The target is a WYL domain-containing protein from Chryseolinea: MPLPDYDAGVITKQLYDAAQSKRVCSIQLFKETGSRVVHPYGVCRTKQNKIVIVCWQEYGYSAKSTGPGYRNLMLVECSSVKVLPRPFFVRNDFDPADPLYAEWVFHI

The starting binder is a nanobody of 116 residues: QVQLVESGGGLVQPRGSLRLSCAASGFIDDFFVVSWYRQAPGKEREMVSTIIIRSGVTNYSDSVKGRFTISRDNAKNTVYLHMNSLKPEDTAVYYCNAENEEEDPWGQGTQVTVSS

Folding the sequences together gives this model.
Amino acid sequence: MPLPDYDAGVITKQLYDAAQSKRVCSIQLFKETGSRVVHPYGVCRTKQNKIVIVCWQEYGYSAKSTGPGYRNLMLVECSSVKVLPRPFFVRNDFDPADPLYAEWVFHI
Amino acid sequence: QVQLVESGGGLVQPRGSLRLSCAASGFIDDFFVVSWYRQAPGKEREMVSTIIIRSGVTNYSDSVKGRFTISRDNAKNTVYLHMNSLKPEDTAVYYCNAENEEEDPWGQGTQVTVSS
Repeated sequence: MPLPDYDAGVITKQLYDAAQSKRVCSIQLFKETGSRVVHPYGVCRTKQNKIVIVCWQEYGYSAKSTGPGYRNLMLVECSSVKVLPRPFFVRNDFDPADPLYAEWVFHI
Repeated sequence: QVQLVESGGGLVQPRGSLRLSCAASGFIDDFFVVSWYRQAPGKEREMVSTIIIRSGVTNYSDSVKGRFTISRDNAKNTVYLHMNSLKPEDTAVYYCNAENEEEDPWGQGTQVTVSS
């Protein structure tokens, strides 16, 4: 049996589906010892030419033990996404027109 | 496993108020998020409000924003839904749900009926 493929396209598709249906996700990054539970907002190329998952993190891994908030997670560092059945409410303070975001693959 | 028990439902007149309680058999602090859902007859269950236990951050659906408040009482191991300015459209069975990495128990629900 072939090994599972880590595929940025598969992960992007999972995040797209979750954002469209407003479902919470558990995201695992390769270098982290725990997952992050987030509201997926989109996938975007930044002006520094990095591809990031734009999300609002409820809880989970944080090196600084910071509270909930927006995160830009490197897509290339993402090892898996698990779409959870719990919905989320879209925040009023999300600004997809922020100049940080050079080009969206998709956004909520 | 941890059991959740809702209470505080009942019959109330329009523009009335009601407080629902969600009591946990274990420690509510073992959970990351507690949510209230409701289901009216013939409709899909919908999420009404959430609270992130550690931070206290809350969120509400548009249909209840400004009228309902979710809160917790650390001393009583309980999460509340304070419902004000009630409307007939709020008539439903209300359920609480709690979530951590291991389990996501549900209560059996409490009926809220707002007379028309």

The site spans target Trp56, Glu58 and Tyr59 on strands, and target Pro68, Leu84 and Arg86 through Phe89 in loops. The binder's CDR1 and CDR3 meet target Tyr59 and Arg86, CDR2 covers the patch around target Trp56, and framework residues rest on target Pro87 and Phe89.

Numbering is sequential along each chain, with no antibody scheme, and residues belong to the binder unless marked as the target's. Every structure and binding outcome here is computed, and none is measured. Each variant is built on the best design so far, the baseline, and compared with it.

## Variant 1: position 33

Problem: Is a colleague right to expect weaker binding with tyrosine in place of Val33?

Solution: Yes, predicted binding is far weaker. Val33 nestles against target Tyr59 and Arg86, whereas the variant cannot be placed reliably on the target. The space probably suits a compact side chain better than an aromatic ring.

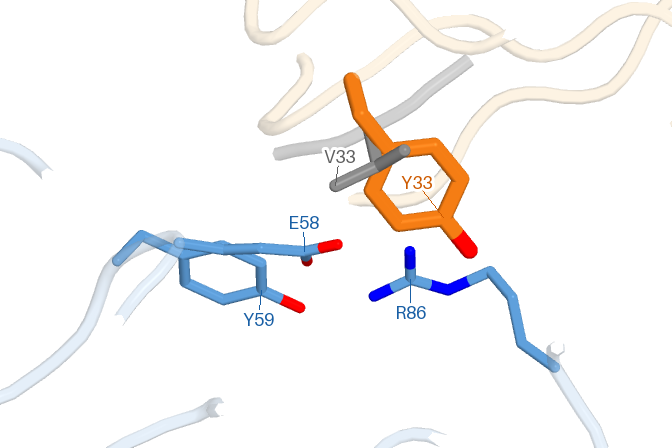
Tyrosine (orange) in place of Val33 (gray), with target Glu58, Tyr59 and Arg86 in blue. In every panel, a dashed line is a polar contact in that particular model; the discussion ignores those that don't recur across predictions.

## Variant 2: positions 32, 52 and 101

Problem: Would you keep tryptophan in place of Phe32, proline in place of Ile52 and tyrosine in place of Glu101?

Solution: Drop them; modelled binding suffers greatly. In the baseline, Phe32 lies on target Tyr59, Ile52 covers target Trp56, Glu58 and Pro68, and Glu101 has no consistent partner. The variant yields no trustworthy complex. Proline may distort CDR2, but its effect is not isolated.

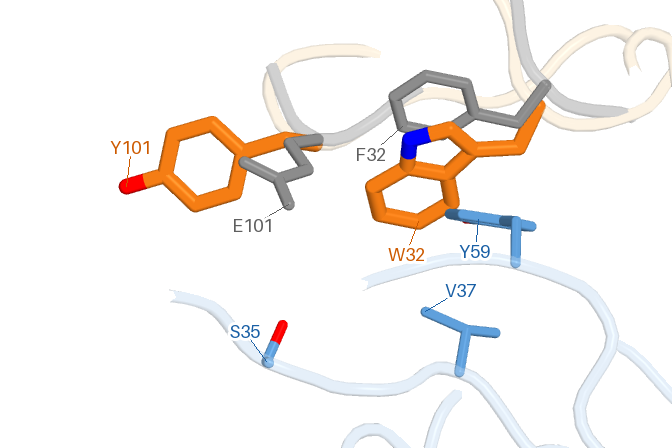
Tyrosine in place of Glu101 and tryptophan in place of Phe32, overlaid on the baseline pose near target Ser35, Val37 and Tyr59.

## Variant 3: position 52

Problem: What happens to affinity with leucine in place of Ile52?

Solution: Predicted affinity rises, and this variant becomes the baseline. Both side chains touch target Trp56, Glu58 and Pro68, so the partners alone do not explain the gain. Leucine is equally large but branches one carbon farther from the backbone, which may fit the tryptophan and proline rings more snugly.

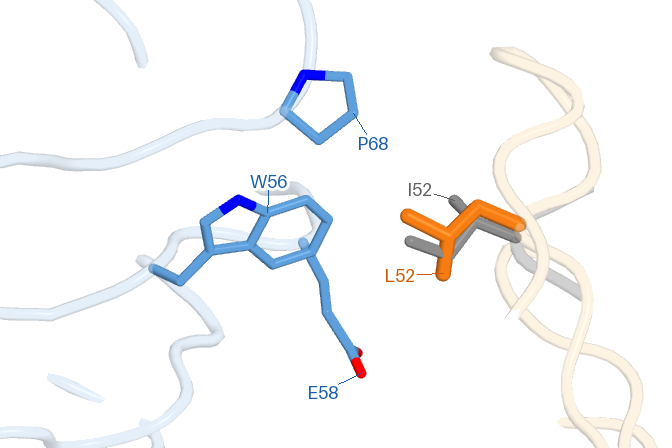
Leucine in place of Ile52, with target Trp56, Glu58 and Pro68.

## Variant 4: positions 32, 58 and 104

Problem: A colleague expects weaker binding from lysine in place of Phe32, serine in place of Thr58 and serine in place of Asp104. Do you agree?

Solution: No, predicted binding is stronger, and all three edits enter the baseline. Lys32 leans on target Tyr59 as phenylalanine does, while positions 58 and 104 have no steady partner before or after. Lysine can offer an aromatic ring both a hydrocarbon stem and a positive charge, although no single edit can claim the gain.

In this baseline, Glu101 also rests on target Tyr59. Glu99 keeps its original salt bridge to target Arg86, but not its hydrogen bond to target Tyr59.

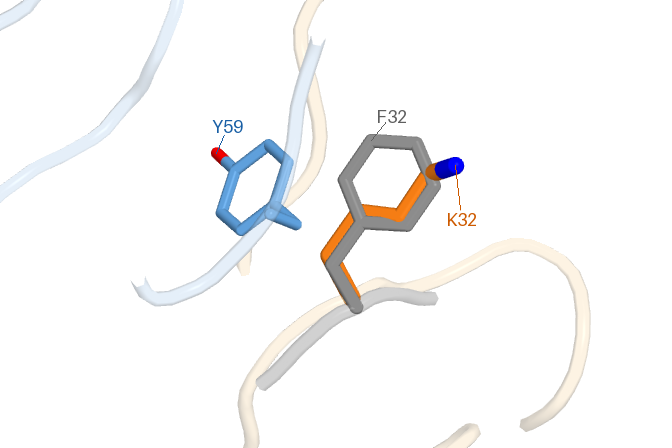
Lysine in place of Phe32, with target Tyr59.

## Variant 5: position 52

Problem: Would you keep or drop threonine in place of Leu52?

Solution: Drop it; computed binding is much weaker. Threonine only grazes target Glu58 and Pro68, and both it and Val57 lose hold of target Trp56. A short, polar side chain seems unable to fill this largely hydrophobic patch.

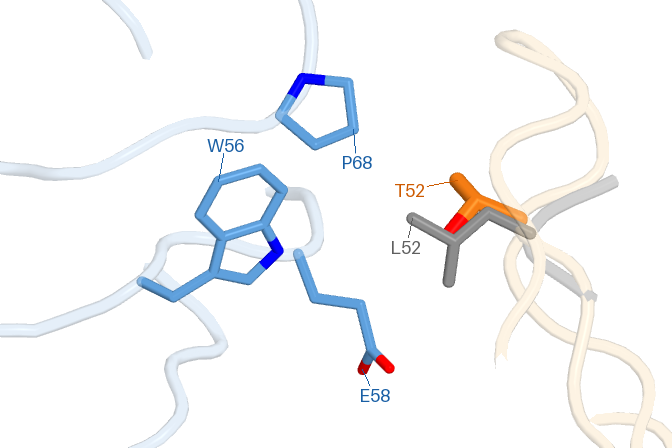
Threonine in place of Leu52, with target Trp56, Glu58 and Pro68.

## Variant 6: positions 32, 34 and 101

Problem: How does affinity respond to tyrosine in place of Lys32, phenylalanine in place of Val34 and glycine in place of Glu101?

Solution: Predicted affinity falls. Tyr32 still meets target Tyr59, but glycine gives up Glu101's contact with that ring. Position 34 has no steady target contact either way. The lost contact may matter, as may extra bulk within the nanobody's fold.

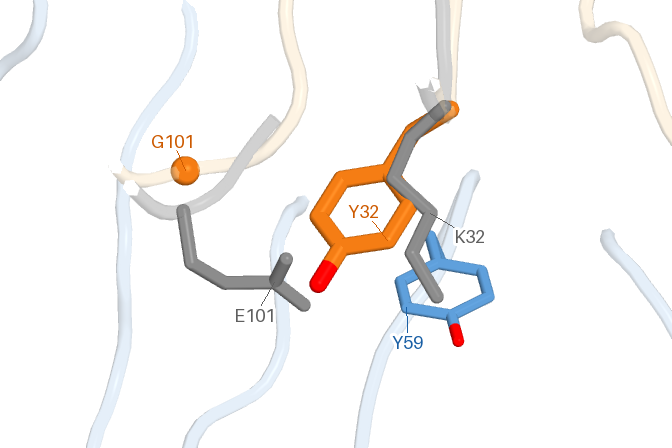
Tyrosine in place of Lys32 and glycine in place of Glu101, with target Tyr59.

## Variant 7: position 35

Problem: Does aspartate in place of Ser35 weaken binding, as a colleague supposes?

Solution: Yes, the prediction is for weaker binding. Like serine, aspartate merely brushes target Arg86, and no salt bridge forms. Thr50 gains contact with target Phe89, so the contacts leave the loss unexplained. One possibility is the cost of partly burying an unpaired charge.

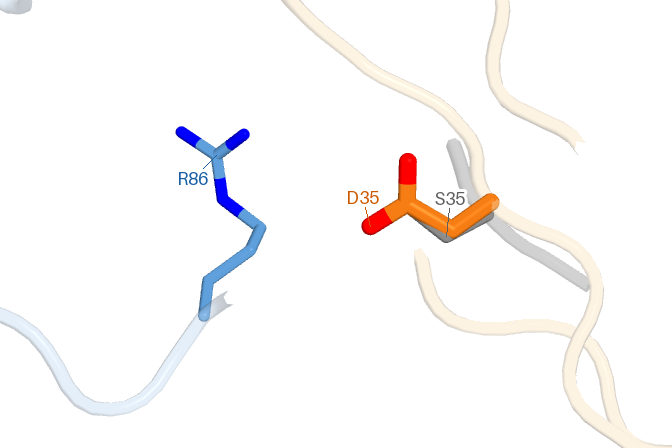
Aspartate in place of the binder's Ser35, with target Arg86.

## Variant 8: positions 33, 50 and 59

Problem: Would you keep serine in place of Val33, proline in place of Thr50 and arginine in place of Asn59?

Solution: Drop them; expected binding falls sharply. In the baseline, Val33 engages target Tyr59 and Arg86, while Asn59 rests on target Phe89 and Thr50 skims it. No dependable arrangement emerges for the variant. Lost hydrophobic contact, a strand disturbed by proline and crowding by arginine are all plausible causes.

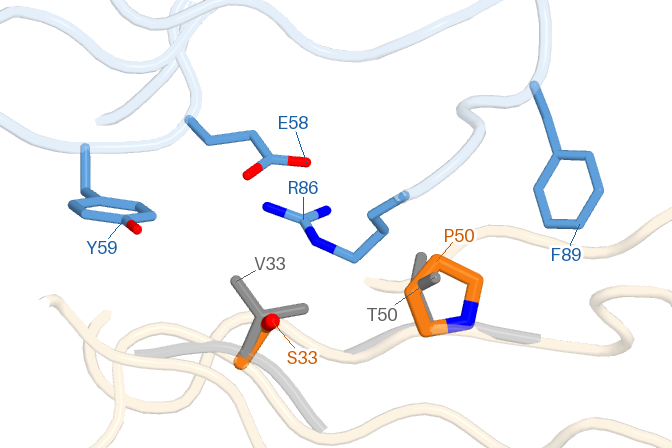
Serine in place of Val33 and proline in place of Thr50, overlaid on the baseline pose near target Tyr59, Arg86 and Phe89.

## Variant 9: positions 52, 99 and 101

Problem: What happens to affinity with methionine in place of Leu52 and threonine in place of both Glu99 and Glu101?

Solution: Modelled affinity drops steeply, and the binder's placement becomes uncertain. The edits replace the leucine on target Trp56, the charge paired with target Arg86 and a side chain touching target Tyr59. Threonine cannot form a salt bridge, though any of the three edits could contribute.

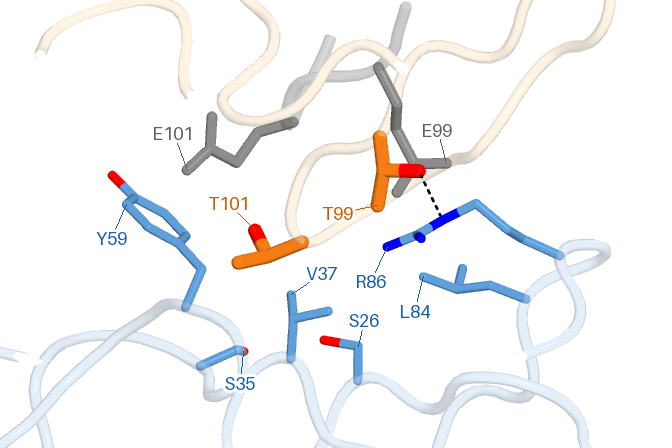
Threonine in place of Glu99 and Glu101, with target Tyr59, Leu84 and Arg86.

## Variant 10: positions 33, 50 and 52

Problem: A colleague thinks phenylalanine in place of Val33, alanine in place of Thr50 and isoleucine in place of Leu52 weaken binding. What is your opinion?

Solution: The prediction agrees, by a wide margin. No convincing complex remains to compare with the baseline. A ring at position 33 may crowd target Tyr59 and Arg86, as proposed for variant 1. The variant also undoes the leucine gain and alters a residue bordering target Phe89.

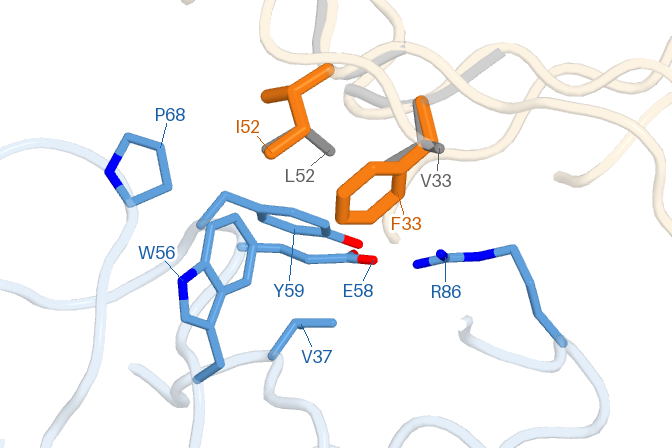
Phenylalanine in place of Val33 and isoleucine in place of Leu52, overlaid on the baseline pose near target Trp56, Tyr59, Pro68 and Arg86.

## Variant 11: position 32

Problem: Should valine in place of Lys32 stay or go?

Solution: It goes; predicted binding suffers. Valine still touches target Tyr59, but neighbouring Val33 loses that contact, while Met47 picks up target Phe88. This single edit suggests that lysine's reach or charge helps seat CDR1.

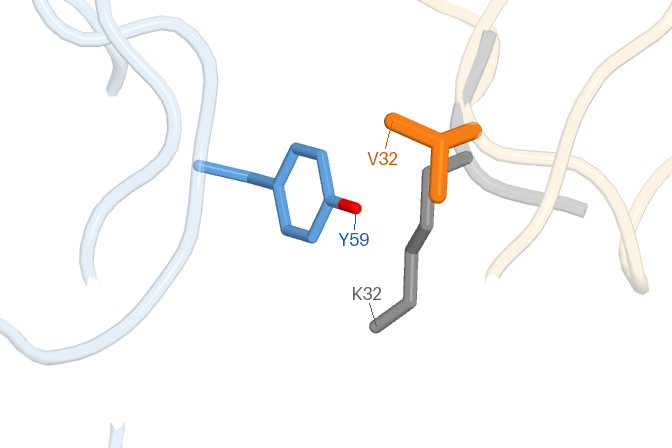
Valine in place of Lys32, with target Tyr59.

## Variant 12: positions 52, 57 and 99

Problem: Where does affinity go with valine in place of Leu52, glycine in place of Val57 and glutamine in place of Glu99?

Solution: Computed affinity falls a long way, and no reliable binding geometry appears. Leu52 and Val57 both cover target Trp56 and Pro68 in the baseline, and both shrink. Glutamine also lacks the charge that pairs with target Arg86, so two parts of the interface probably suffer together.

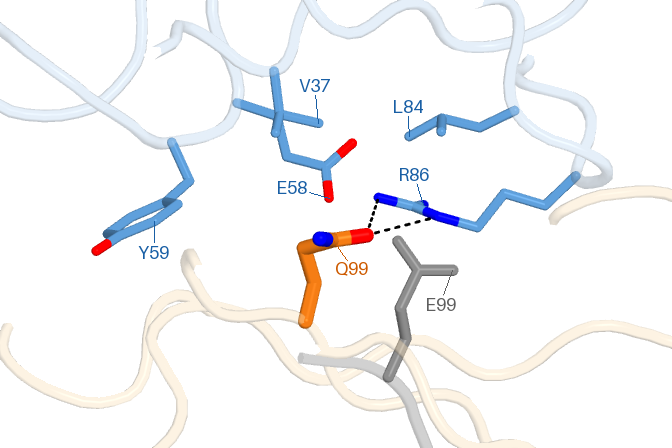
Glutamine in place of Glu99, with target Tyr59, Leu84 and Arg86.

## Variant 13: positions 32, 33 and 99

Problem: With isoleucine in place of Lys32 and tryptophan in place of both Val33 and Glu99, is binding poorer, as a colleague believes?

Solution: Yes, modelled binding is poorer. Ile32 stays on target Tyr59, but Trp33 trades that ring for target Leu84 while retaining target Arg86. Trp99 meets target Leu84 and Pro85, and the salt bridge is gone. Met47 and Thr50 gain target Arg86, while Leu52 leaves target Trp56 and Pro68, and Ser55 also leaves that proline. The large rings appear to find room by shifting the binder at CDR2's expense.

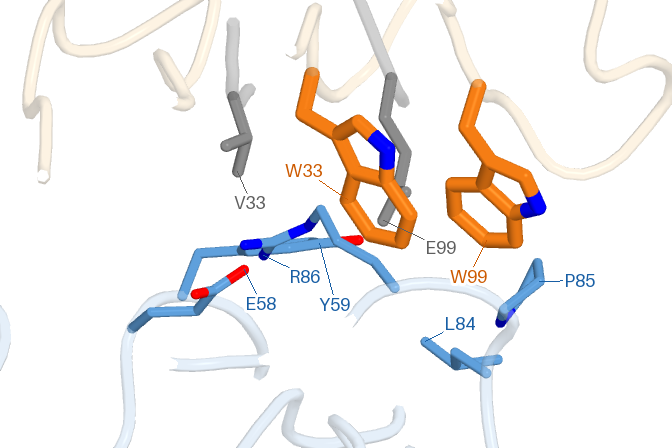
Tryptophan in place of Val33 and Glu99, with target Tyr59, Leu84, Pro85 and Arg86.

## Variant 14: positions 32, 52 and 53

Problem: Would you keep tryptophan in place of Lys32, isoleucine in place of Leu52 and leucine in place of Ile53?

Solution: Drop them; predicted binding weakens. Trp32 reaches target Val37 as well as target Tyr59, but Val33 loses both its partners and Ile52 misses target Pro68. Position 53 has no consistent contact in either design. The added reach apparently fails to repay these losses.

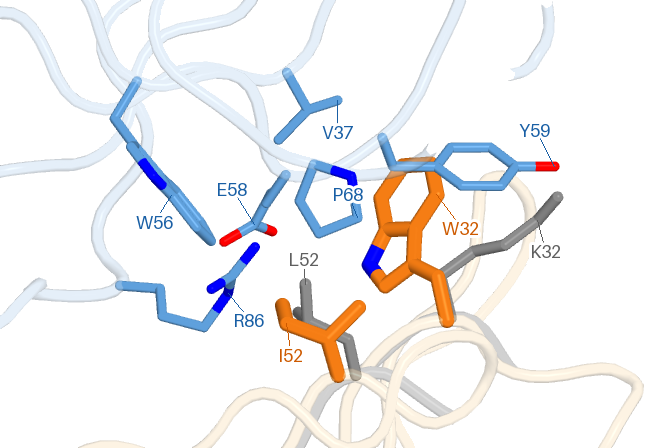
Isoleucine in place of Leu52 and tryptophan in place of Lys32, with target Val37, Trp56, Tyr59 and Pro68.

## Variant 15: positions 32, 52 and 100

Problem: What do histidine in place of Lys32, isoleucine in place of Leu52 and aspartate in place of Asn100 do to affinity?

Solution: Expected affinity falls. Positions 32 and 52 keep their target partners, and position 100 still has no steady one, so the contacts offer no explanation. Variant 3 makes the return to isoleucine a reasonable suspect, without clearing the other edits.

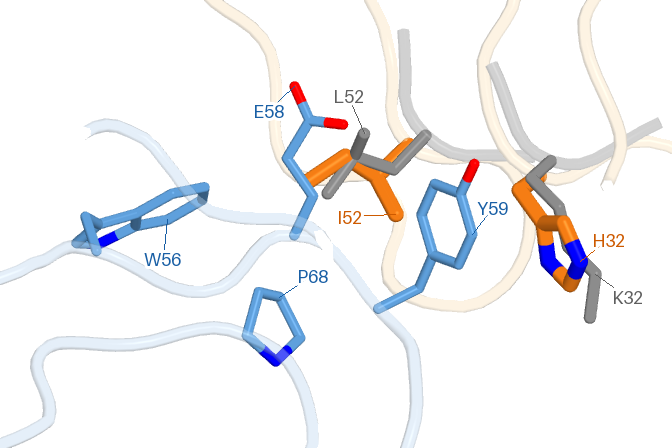
Isoleucine in place of Leu52 and histidine in place of Lys32, with target Trp56, Glu58, Tyr59 and Pro68.

## Variant 16: position 52

Problem: A colleague expects poorer binding with valine in place of Leu52. Do you share that view?

Solution: Predicted binding is indeed far poorer. Valine loses target Trp56 and Pro68 and scarcely reaches target Glu58. Since nonpolar valine and polar threonine both fare badly, insufficient length is the likelier shared cause.

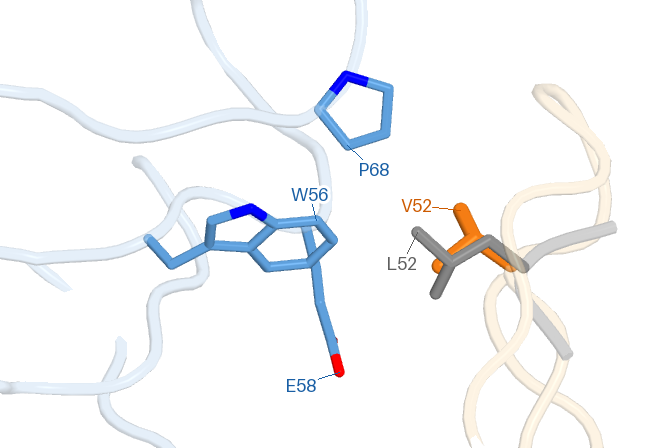
Valine in place of Leu52, with target Trp56, Glu58 and Pro68.

## What the target wants

The best design is variant 4, predicted to bind far better than the start, with moderate confidence in its modelled interface. It carries lysine in place of Phe32, leucine in place of Ile52, and serine in place of both Thr58 and Asp104.

Its sequence is: QVQLVESGGGLVQPRGSLRLSCAASGFIDDFKVVSWYRQAPGKEREMVSTILIRSGVSNYSDSVKGRFTISRDNAKNTVYLHMNSLKPEDTAVYYCNAENEEESPWGQGTQVTVSS

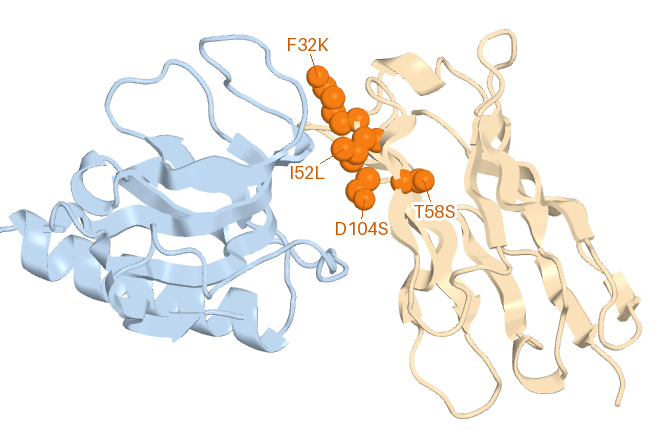
The final complex, with the target pale blue, the binder pale orange and side chains that differ from the start as orange spheres.

The predictions favor leucine at binder position 52, long and hydrophobic enough to cover target Trp56, Glu58 and Pro68, with Val57 alongside. Around target Tyr59 and Arg86, they favor compact Val33 and long, flexible Lys32. Keeping Glu99 for its salt bridge and Glu101 for its contact with target Tyr59 also looks favorable, though neither is edited alone. Tyr37, Met47, Asn59 and Ser61 cover target Pro87 and Phe89, but their preferences remain largely untested.

The predictions disfavor short or beta-branched side chains at position 52, aromatic rings at 33, valine at 32 and aspartate at 35. Proline in CDR2 also looks risky, on evidence from combined edits only. Overall, they favor a close fit at the existing contacts over new contacts gained at their expense.